# Mutating a minibinder against a tail fiber assembly protein

Target, a tail fiber assembly protein from Enterobacterales: MMKYTAVKKPVFADEQQKTINCYVKFEQFSDYVPFTATPEDTEAHSKAIYADCMAKKYGAVGAYVYDSTHDIALAATEKDRRLSRVTAITELWRTQLSLGMLSDADREKLTEWMFYAQALQAINIAENYADIRWPEEPKDVA

Starting binder, 63 residues: MKTKEELYQEFIELFREALENDMSYNEVLEKIAELLKKYGYGDIPADAPSPRKALKILEEVQQ

Predicted structure:
Amino acid sequence: MMKYTAVKKPVFADEQQKTINCYVKFEQFSDYVPFTATPEDTEAHSKAIYADCMAKKYGAVGAYVYDSTHDIALAATEKDRRLSRVTAITELWRTQLSLGMLSDADREKLTEWMFYAQALQAINIAENYADIRWPEEPKDVA
Amino acid sequence: MKTKEELYQEFIELFREALENDMSYNEVLEKIAELLKKYGYGDIPADAPSPRKALKILEEVQQ
């Protein structure tokens, strides 16, 4: 069980007030470390910190503020993953096109993948990160 | 050569700056992930890094 002596900047981490983010001075560490306290944690110090914060031992607990940064990063990562897949699948076809060696059938497949890539690139992550409707990949890739 | 003590000190410095500069929780999580990757813990795949996970890893690194 970790002993602590102080808590700073408690703030609710969810709208339902079931979690509190804060900075805690645990005795084993040389300075404050970030911590997420919950009332139903298996660890006794987590429950104690939550109770202390709710009792306002360290001042008022700050209100929950939604921070879109993480959700934006997740959406951007998924968009990059999909675009990287387009690059990998079309690499040979793109080289064959540049050399004048691409068949009409493969040119049609490449075109379908380029439309998919254009749809991906058109997604505005900053405006739509909470409800992205990802386009479907072309069927029968090989 | 990167050591357990160097990782510990980098975390403490990060957390001090985060507290002083009022960094957002998500920014702190991203910085924790960067430090873990720098010290060879970067293959923590599906788990989002968290302050509790960082503390647990610091304790385990000392063993």
């Amino acid at each position: 069980m970790m002993k602590y002596t102080a808590v700073k900047k408690p703030v609710f981490a969810d709208e339902q007030q079931k979690t509190i983010n804060c900075y805690v001075k645990f005795e084993q560490f040389s300075d404050y470390v970030p911590f997420t306290a919950t009332p139903e944690d298996t660890e006794a110090h987590s429950k104690a910190i939550y109770a202390d914060c709710m009792a306002k031992k360290y001042g008022a607990v700050g209100a929950y503020v939604y921070d879109s940064t993480h959700d934006i990063a997740l959406a951007a990562t998924e968009k990059d993953r999909r675009l990287s897949r387009v690059t990998a699948i079309t690499e040979l076809w793109r080289t064959q096109l540049s050399l004048g060696m691409l068949s009409d059938a493969d040119r049609e497949k490449l075109t379908e993948w380029m439309f998919y890539a254009q749809a991906l690139q058109a997604i505005n992550i900053a405006e739509n990160y909470a409800d992205i409707r990802w386009p479907e990949e072309p069927k029968d890739v090989a | 050569m990167k050591t357990k003590e160097e990782l510990y000190q980098e975390f403490i410095e990060l957390f001090r700056e985060a507290l002083e500069n009022d960094m957002s929780y998500n920014e702190v999580l991203e910085k924790i992930a960067e430090l873990l990757k720098k010290y060879g813990y970067g293959d923590i795949p599906a788990d989002a890094p968290s302050p509790r996970k960082a503390l647990k890893i610091l304790e385990e690194v000392q063993q």

The starting binder used three helices to cover a site centered on the target's strands. Helix 1 lay against target Tyr23 and Phe29 through Pro34, helix 2 reached Asn21, Thr36 and His70, and helix 3 spanned Phe29 to Asp41. All structures and binding outcomes here came from computational prediction, and none was measured.

Each candidate was made from and compared with the baseline, the best design up to that point. Mutations always refer to the binder and were carried forward only where stated.

## p.Phe15His/p.Asp22Glu

Phe15 in helix 1 rested on target Val33 and Pro34, while loop residue Asp22 formed a salt bridge with target Lys9. The candidate was a much poorer predicted binder, with no reliable placement on the target. Histidine may have been too polar for this hydrophobic patch, though the longer glutamate could also have contributed.

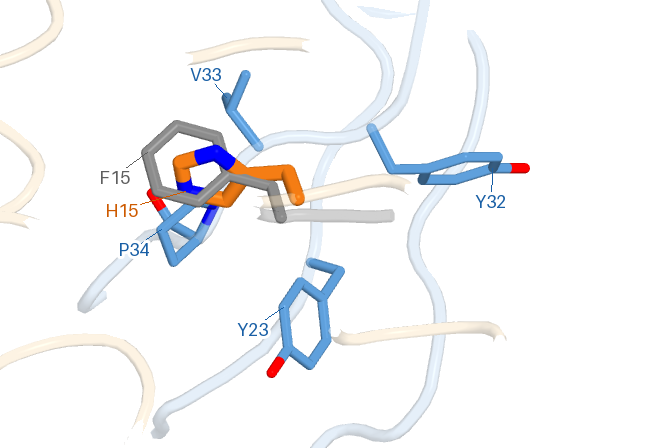
Position 15 in p.Phe15His beside target Tyr23, Tyr32, Val33 and Pro34, with the old side chain gray, the new one orange and target residues blue. Only one of the repeated predictions is pictured each time, with dashes for its possible hydrogen bonds; a bond that most other predictions lack is treated as absent in the text.

## p.Tyr8Phe/p.Val28Asn

Tyr8 in helix 1 contacted target Phe29 and hydrogen-bonded to Ser30. Val28 in helix 2 grazed target Tyr23 and Pro34. The pair was computed to be strongly unfavorable, and the binding mode became uncertain. Either removing the tyrosine hydroxyl or putting a polar amide beside nonpolar rings could have been responsible.

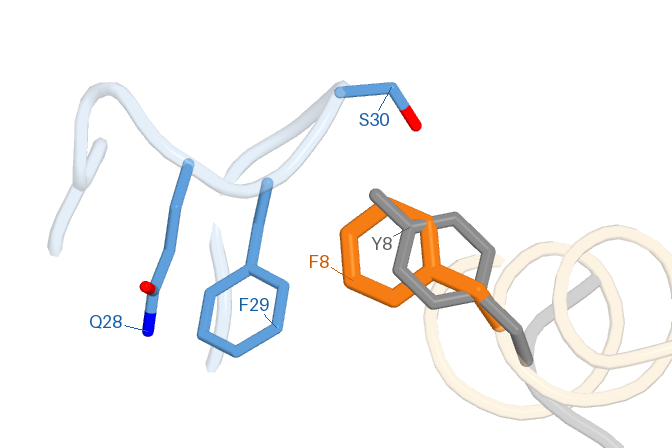
The p.Tyr8Phe mutation, laid onto the baseline pose, near target Gln28, Phe29 and Ser30.

## p.Phe15Ile/p.Arg52Leu

Phe15 covered target Val33 and Pro34. Arg52 in helix 3 paired with target Asp41 and hydrogen-bonded to Ser46 and the Thr36 backbone. This candidate was a poorer predicted binder and had no dependable pose. Leucine could supply none of arginine's polar bonds, and branched isoleucine may have fitted less well than a flat ring.

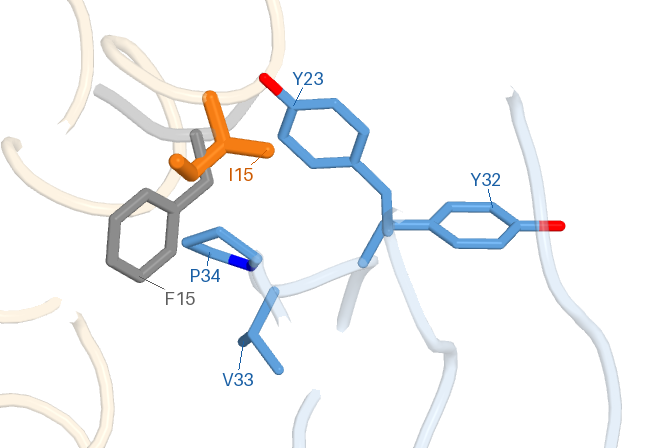
The p.Phe15Ile mutation near target Tyr23, Tyr32, Val33 and Pro34.

## p.Leu55Asp/p.Leu58Trp

Both helix 3 leucines lay against target Phe29, and Leu55 also touched Val33 and Phe35. The substitutions were computed to be highly unfavorable, leaving the complex poorly defined. Burying a carboxylate among hydrophobic groups was probably costly, and tryptophan may have added crowding.

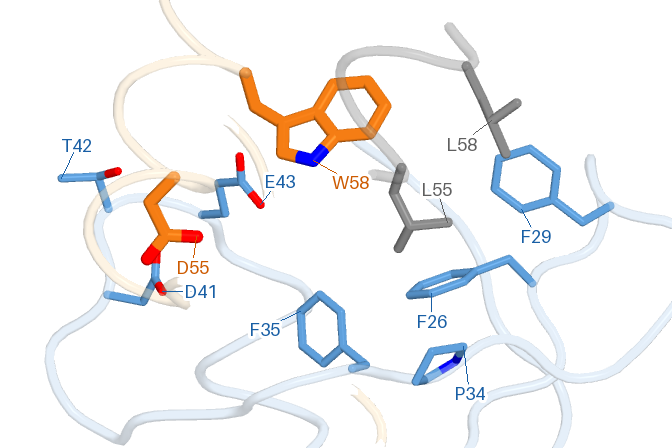
The p.Leu55Asp/p.Leu58Trp mutations, laid onto the baseline pose, near target Phe26, Phe29, Pro34 and Phe35.

## p.Phe15Tyr

This mutation added a hydroxyl to the ring lying on target Val33 and Pro34. It was computed to be about neutral, and the baseline stayed. Tyr15 kept both contacts, suggesting that the ring did the work and the hydroxyl was simply tolerated.

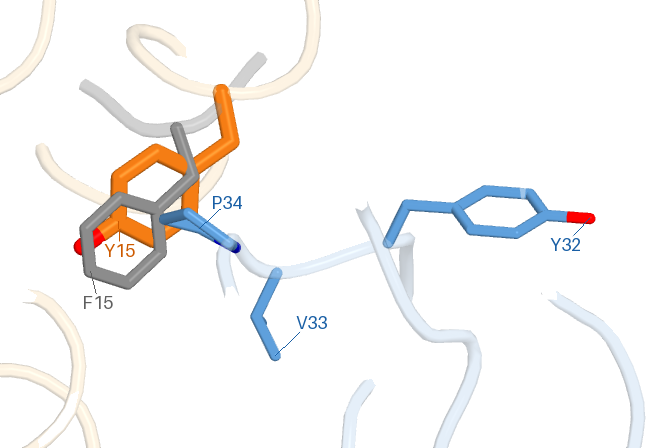
The p.Phe15Tyr mutation beside target Tyr32, Val33 and Pro34.

## p.Tyr25Phe/p.Glu30Ile

In helix 2, Tyr25 touched target Asn21 and hydrogen-bonded to Thr36, while Glu30 only brushed target Ala73. The candidate was a better predicted binder and became the baseline. Phe25 gave up the hydrogen bond but contacted target Asn21, Tyr23 and Pro34, and Ile30 settled against target Thr69, His70 and Ala73. Broader nonpolar packing was the likely benefit, though neither mutation was tested alone.

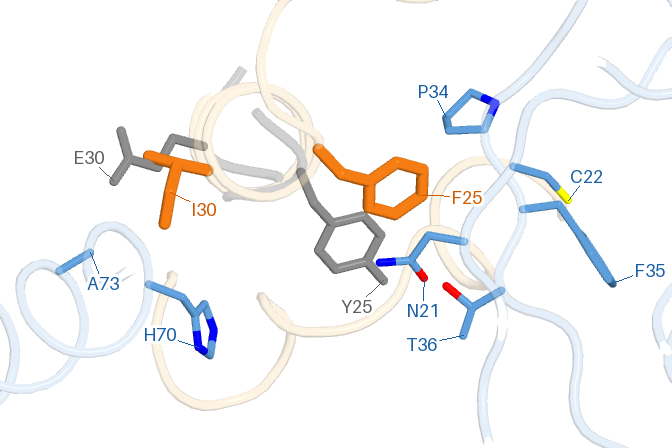
The p.Tyr25Phe/p.Glu30Ile mutations with target Asn21, Pro34, Thr36, His70 and Ala73.

## p.Leu19Glu/p.Leu58Ala

Leu19 in helix 1 nestled against target Lys9, Tyr23 and Tyr32, with a backbone hydrogen bond to Lys9. Leu58 touched target Phe29. The result was a far poorer predicted binder whose position could not be established. Despite the nearby lysine, glutamate probably suited the two tyrosines badly, and alanine offered Phe29 little surface.

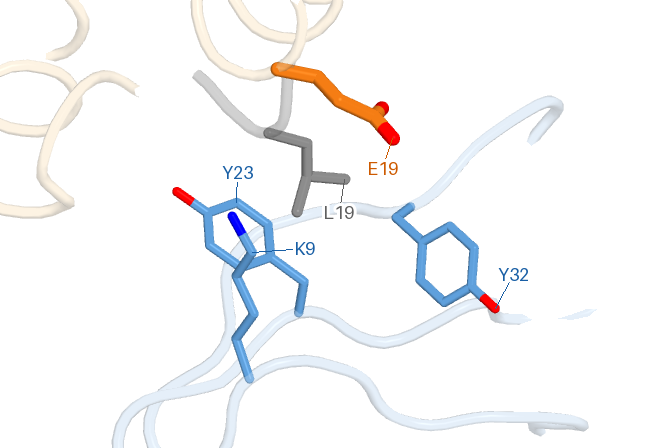
The p.Leu19Glu mutation, laid onto the baseline pose, near target Lys9, Tyr23 and Tyr32.

## p.Pro51Ser

Pro51 in helix 3 sat against target Pro34 and Phe35. Serine was computed to be favorable and was carried into the baseline. Ser51 hydrogen-bonded to target Thr36, which had lost a partner when binder Tyr25 was replaced. Elsewhere, binder Asn26 traded a bond to the backbone of target Asp67 for one to its side chain. A small hydroxyl able to pair with the threonine plausibly explained the gain.

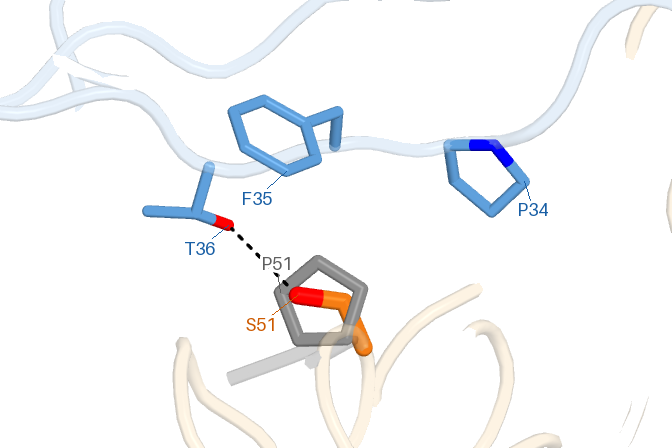
The p.Pro51Ser mutation beside target Pro34, Phe35 and Thr36.

## p.Asp43Glu/p.Ile44Glu

Loop residue Asp43 touched target Asp80 and Arg81 and hydrogen-bonded to Ser84, despite sharing the charge of Asp80. Ile44 skimmed target Thr77. The double mutant was a poorer predicted binder. Neither glutamate held a stable contact, and binder Ala46 lost its backbone bond to target His70. Extra negative charge near Asp80 may have displaced the loop.

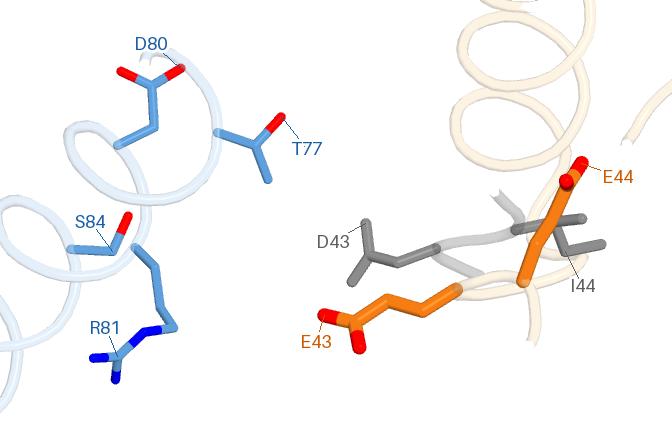
The p.Asp43Glu/p.Ile44Glu mutations near target Thr77, Asp80, Arg81 and Ser84.

## p.Ile30Val/p.Lys37Ala

Ile30 lay on target His70 and Ala73, and Lys37, farther along helix 2, formed a salt bridge with target Asp80. Shortening both was computed to be unfavorable. Neither replacement maintained contact, so the cost could have come from lost packing, the lost charge pair or both.

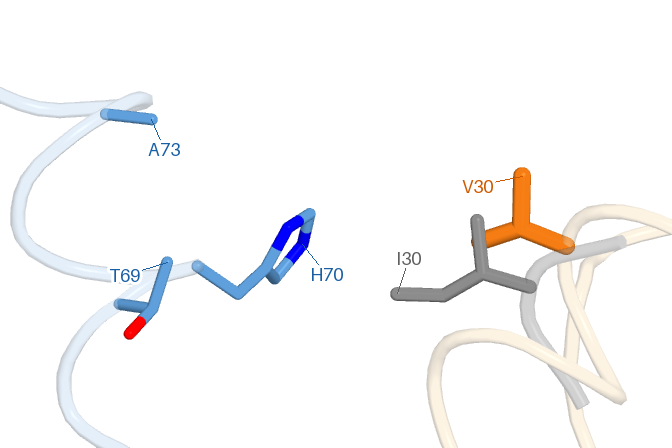
The p.Ile30Val mutation near target Thr69, His70 and Ala73.

## p.Phe15Met/p.Val28Ala

Phe15 spanned target Val33 and Pro34, and Val28 now also rested on Pro34. This combination gave a much poorer predicted binder. Met15 retained only Pro34, Ala28 merely grazed target Tyr23, and binder Phe25 lost target Cys22 and Tyr23. Thinner packing over the strands probably outweighed the hydrogen bonds that binder Tyr8 regained with target Ser30.

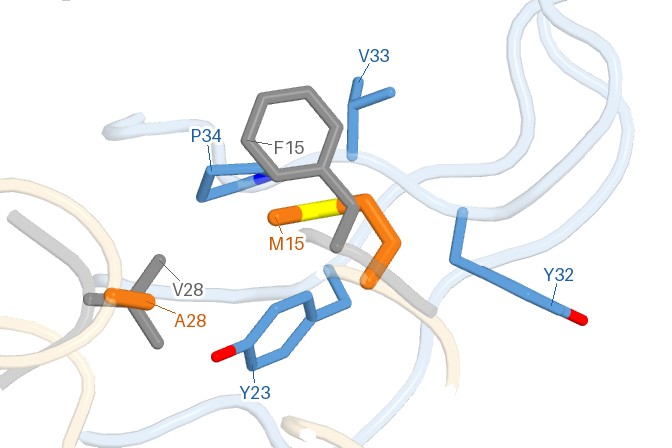
The p.Phe15Met/p.Val28Ala mutations with target Tyr23, Tyr32, Val33 and Pro34.

## p.Phe15Tyr/p.Phe25Met

Phe15 contacted target Val33 and Pro34, while Phe25 touched target Asn21, Cys22, Tyr23, Pro34 and Phe35. The pair was computed to be favorable, and both mutations entered the baseline. Tyr15 kept its partners and Met25 kept all but Phe35. Binder Ile12, Ile32 and Asp47 gained contacts with target Asp31, Pro34 and Leu74, respectively. Flexible methionine may have let the binder seat more closely. Tyr15 alone had been neutral, but on an earlier baseline, so the credit remained uncertain.

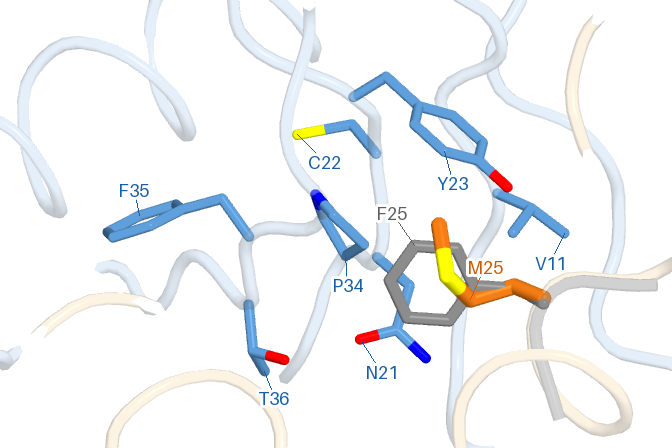
The p.Phe25Met mutation among target Asn21, Cys22, Tyr23, Pro34 and Phe35.

## p.Met23Trp/p.Ser51His

Loop residue Met23 lightly touched target Tyr23, and Ser51 hydrogen-bonded to target Thr36. The candidate was a markedly poorer predicted binder. Trp23 gained no real contact. His51 lay against target Pro34 and bonded to its backbone instead of Thr36, while binder Met25 lost target Cys22 and Tyr23. The added bulk may have shifted the binder on the strands.

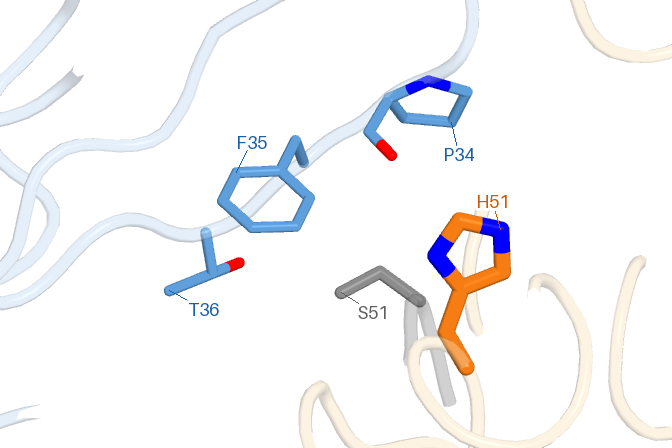
The p.Ser51His mutation beside target Pro34, Phe35 and Thr36.

## p.Leu19Val/p.Glu59Met

Leu19 contacted target Lys9, Tyr23 and Tyr32, and Glu59 in helix 3 touched target Met2. Together the changes were computed to be unfavorable. Met59 added target Phe29, but Val19 packed only against Tyr23, although its backbone bonded to Lys9. Valine seemed too short to fill the leucine's place.

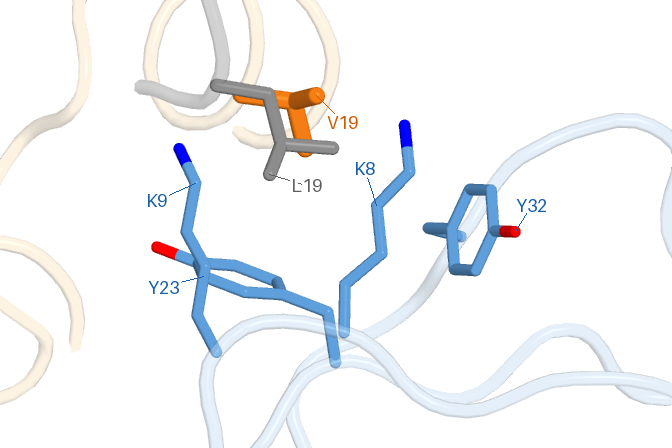
The p.Leu19Val mutation near target Lys8, Lys9, Tyr23 and Tyr32.

## p.Tyr15Phe/p.Leu19Val

Tyr15 lay on target Val33 and Pro34, one helical turn from Leu19 and its partners, target Lys9, Tyr23 and Tyr32. This was a poorer predicted binder. Phe15 preserved the ring contacts, whereas Val19 again reached only Tyr23. With two unfavorable candidates sharing valine, and the two rings earlier performing alike, position 19 was the likelier cause.

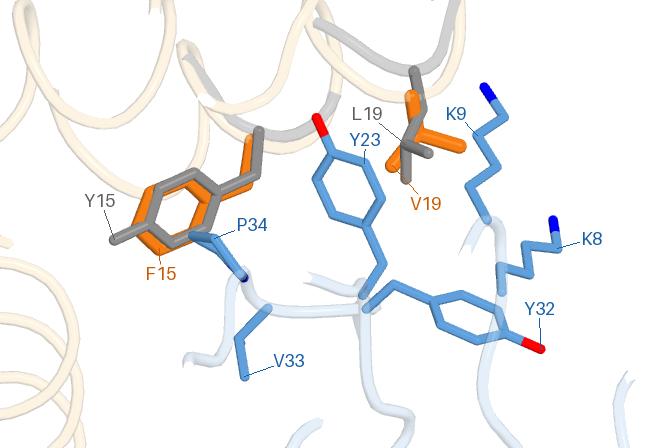
The p.Tyr15Phe/p.Leu19Val mutations with target Lys9, Tyr23, Tyr32, Val33 and Pro34.

## p.Pro45Trp/p.Ala48Asn

Loop residue Pro45 brushed target Leu74 and Thr77, and Ala48 in helix 3 sat against target Thr36. Enlarging both was computed to be strongly unfavorable. Trp45 reached target Ala73, but Asn48 made no lasting contact. Binder Ile30 lost target His70, and the salt bridge from binder Lys37 to target Asp80 broke, suggesting that the larger residues had nudged helix 2 away.

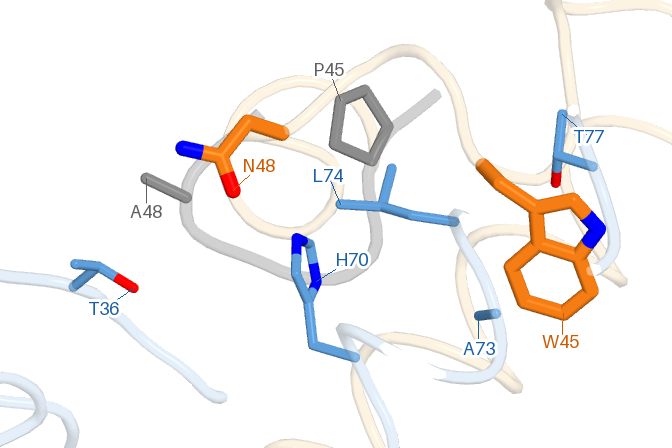
The p.Pro45Trp/p.Ala48Asn mutations near target Thr36, His70, Ala73, Leu74 and Thr77.

## p.Lys37Val/p.Pro45His

Lys37 paired with target Asp80, while Pro45 made glancing contact with target Leu74 and Thr77. The mutations produced a far poorer predicted binder. Val37 only grazed Thr77, and His45 only Leu74. Binder Asp43 gained a salt bridge with target Arg81, but binder Asn26 lost target Asp67. Losing the lysine's charge or the proline's rigidity could each have mattered.

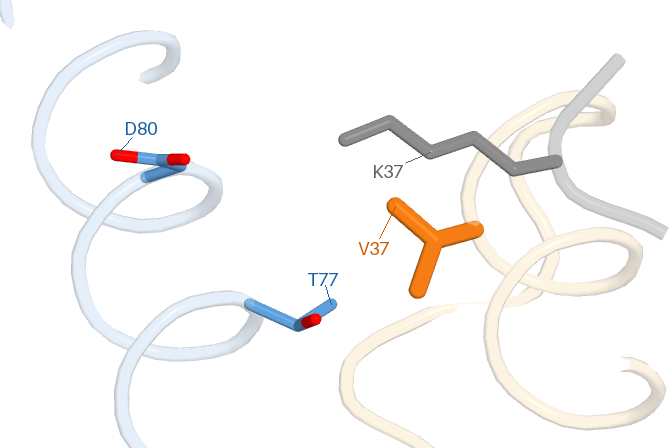
The p.Lys37Val mutation near target Thr77 and Asp80.

## p.Asn26Gly

Asn26 in helix 2 hydrogen-bonded to target Asp67 and lay against both Asp67 and His70. Glycine was computed to be unfavorable. It scarcely touched either residue, and the more distant salt bridge to target Asp80 also disappeared. The amide probably anchored helix 2, and glycine may additionally have loosened the helix itself.

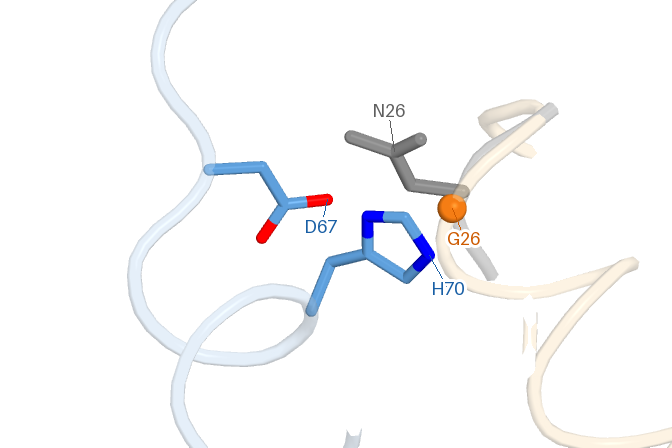
The p.Asn26Gly mutation near target Asp67 and His70.

## p.Ala18Val

Ala18 in helix 1 made only slight contact with target Tyr23. The valine variant was a much poorer predicted binder. Val18 did press against Tyr23, but neighboring binder Leu19 lost both Tyr23 and Lys9. The branched side chain apparently acted as a wedge, gaining one contact at the expense of more useful ones.

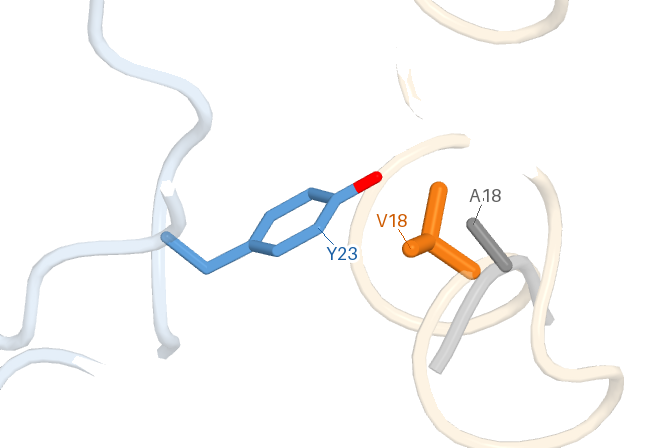
The p.Ala18Val mutation beside target Tyr23.

## The resulting design and the target's preferences

The best design was the baseline established by p.Phe15Tyr/p.Phe25Met, which differed from the start by p.Phe15Tyr/p.Tyr25Met/p.Glu30Ile/p.Pro51Ser. It was a far better predicted binder than the start, with a confidently modelled interface.

Final sequence: MKTKEELYQEFIELYREALENDMSMNEVLIKIAELLKKYGYGDIPADAPSSRKALKILEEVQQ

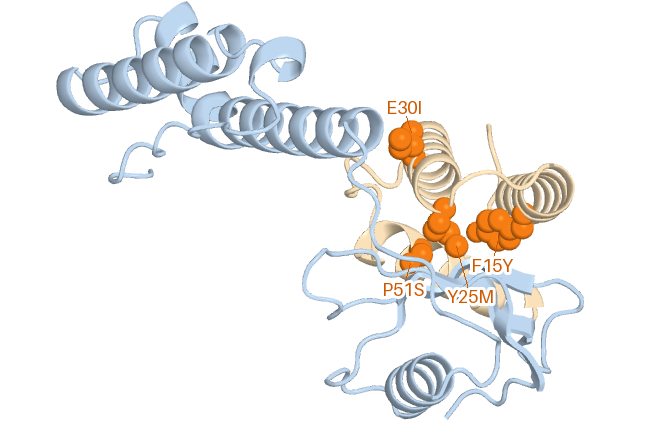
The whole final complex, with the target pale blue, the binder pale orange and side chains that differ from the start as orange spheres.

The predictions favored close nonpolar packing over the target's strands. On the binder, that meant phenylalanine or tyrosine at 15 for target Val33 and Pro34, leucine at 19 for Lys9, Tyr23 and Tyr32, and methionine at 25 for Asn21 through Tyr23 and Pro34. Binder Leu55 and Leu58 covered target Phe29, and Ile30 extended the packing to target His70 and Ala73.

Around this core, the predictions favored a small hydroxyl at binder position 51 for target Thr36 and asparagine at 26 for target Asp67, both supported by single mutations. Binder Arg16, Asp22, Lys37 and Arg52 formed salt bridges with target Asp31, Lys9, Asp80 and Asp41, respectively, although their individual worth was not isolated.

The clearest thing to avoid was extra bulk at binder position 18, where alanine was preferred to valine. Evidence from paired mutations also argued against acidic residues at 19 or 55, shorter side chains at 19, 28 or 30, large residues at 45, 48 or 51, and added negative charge or the loss of Lys37 opposite target Asp80.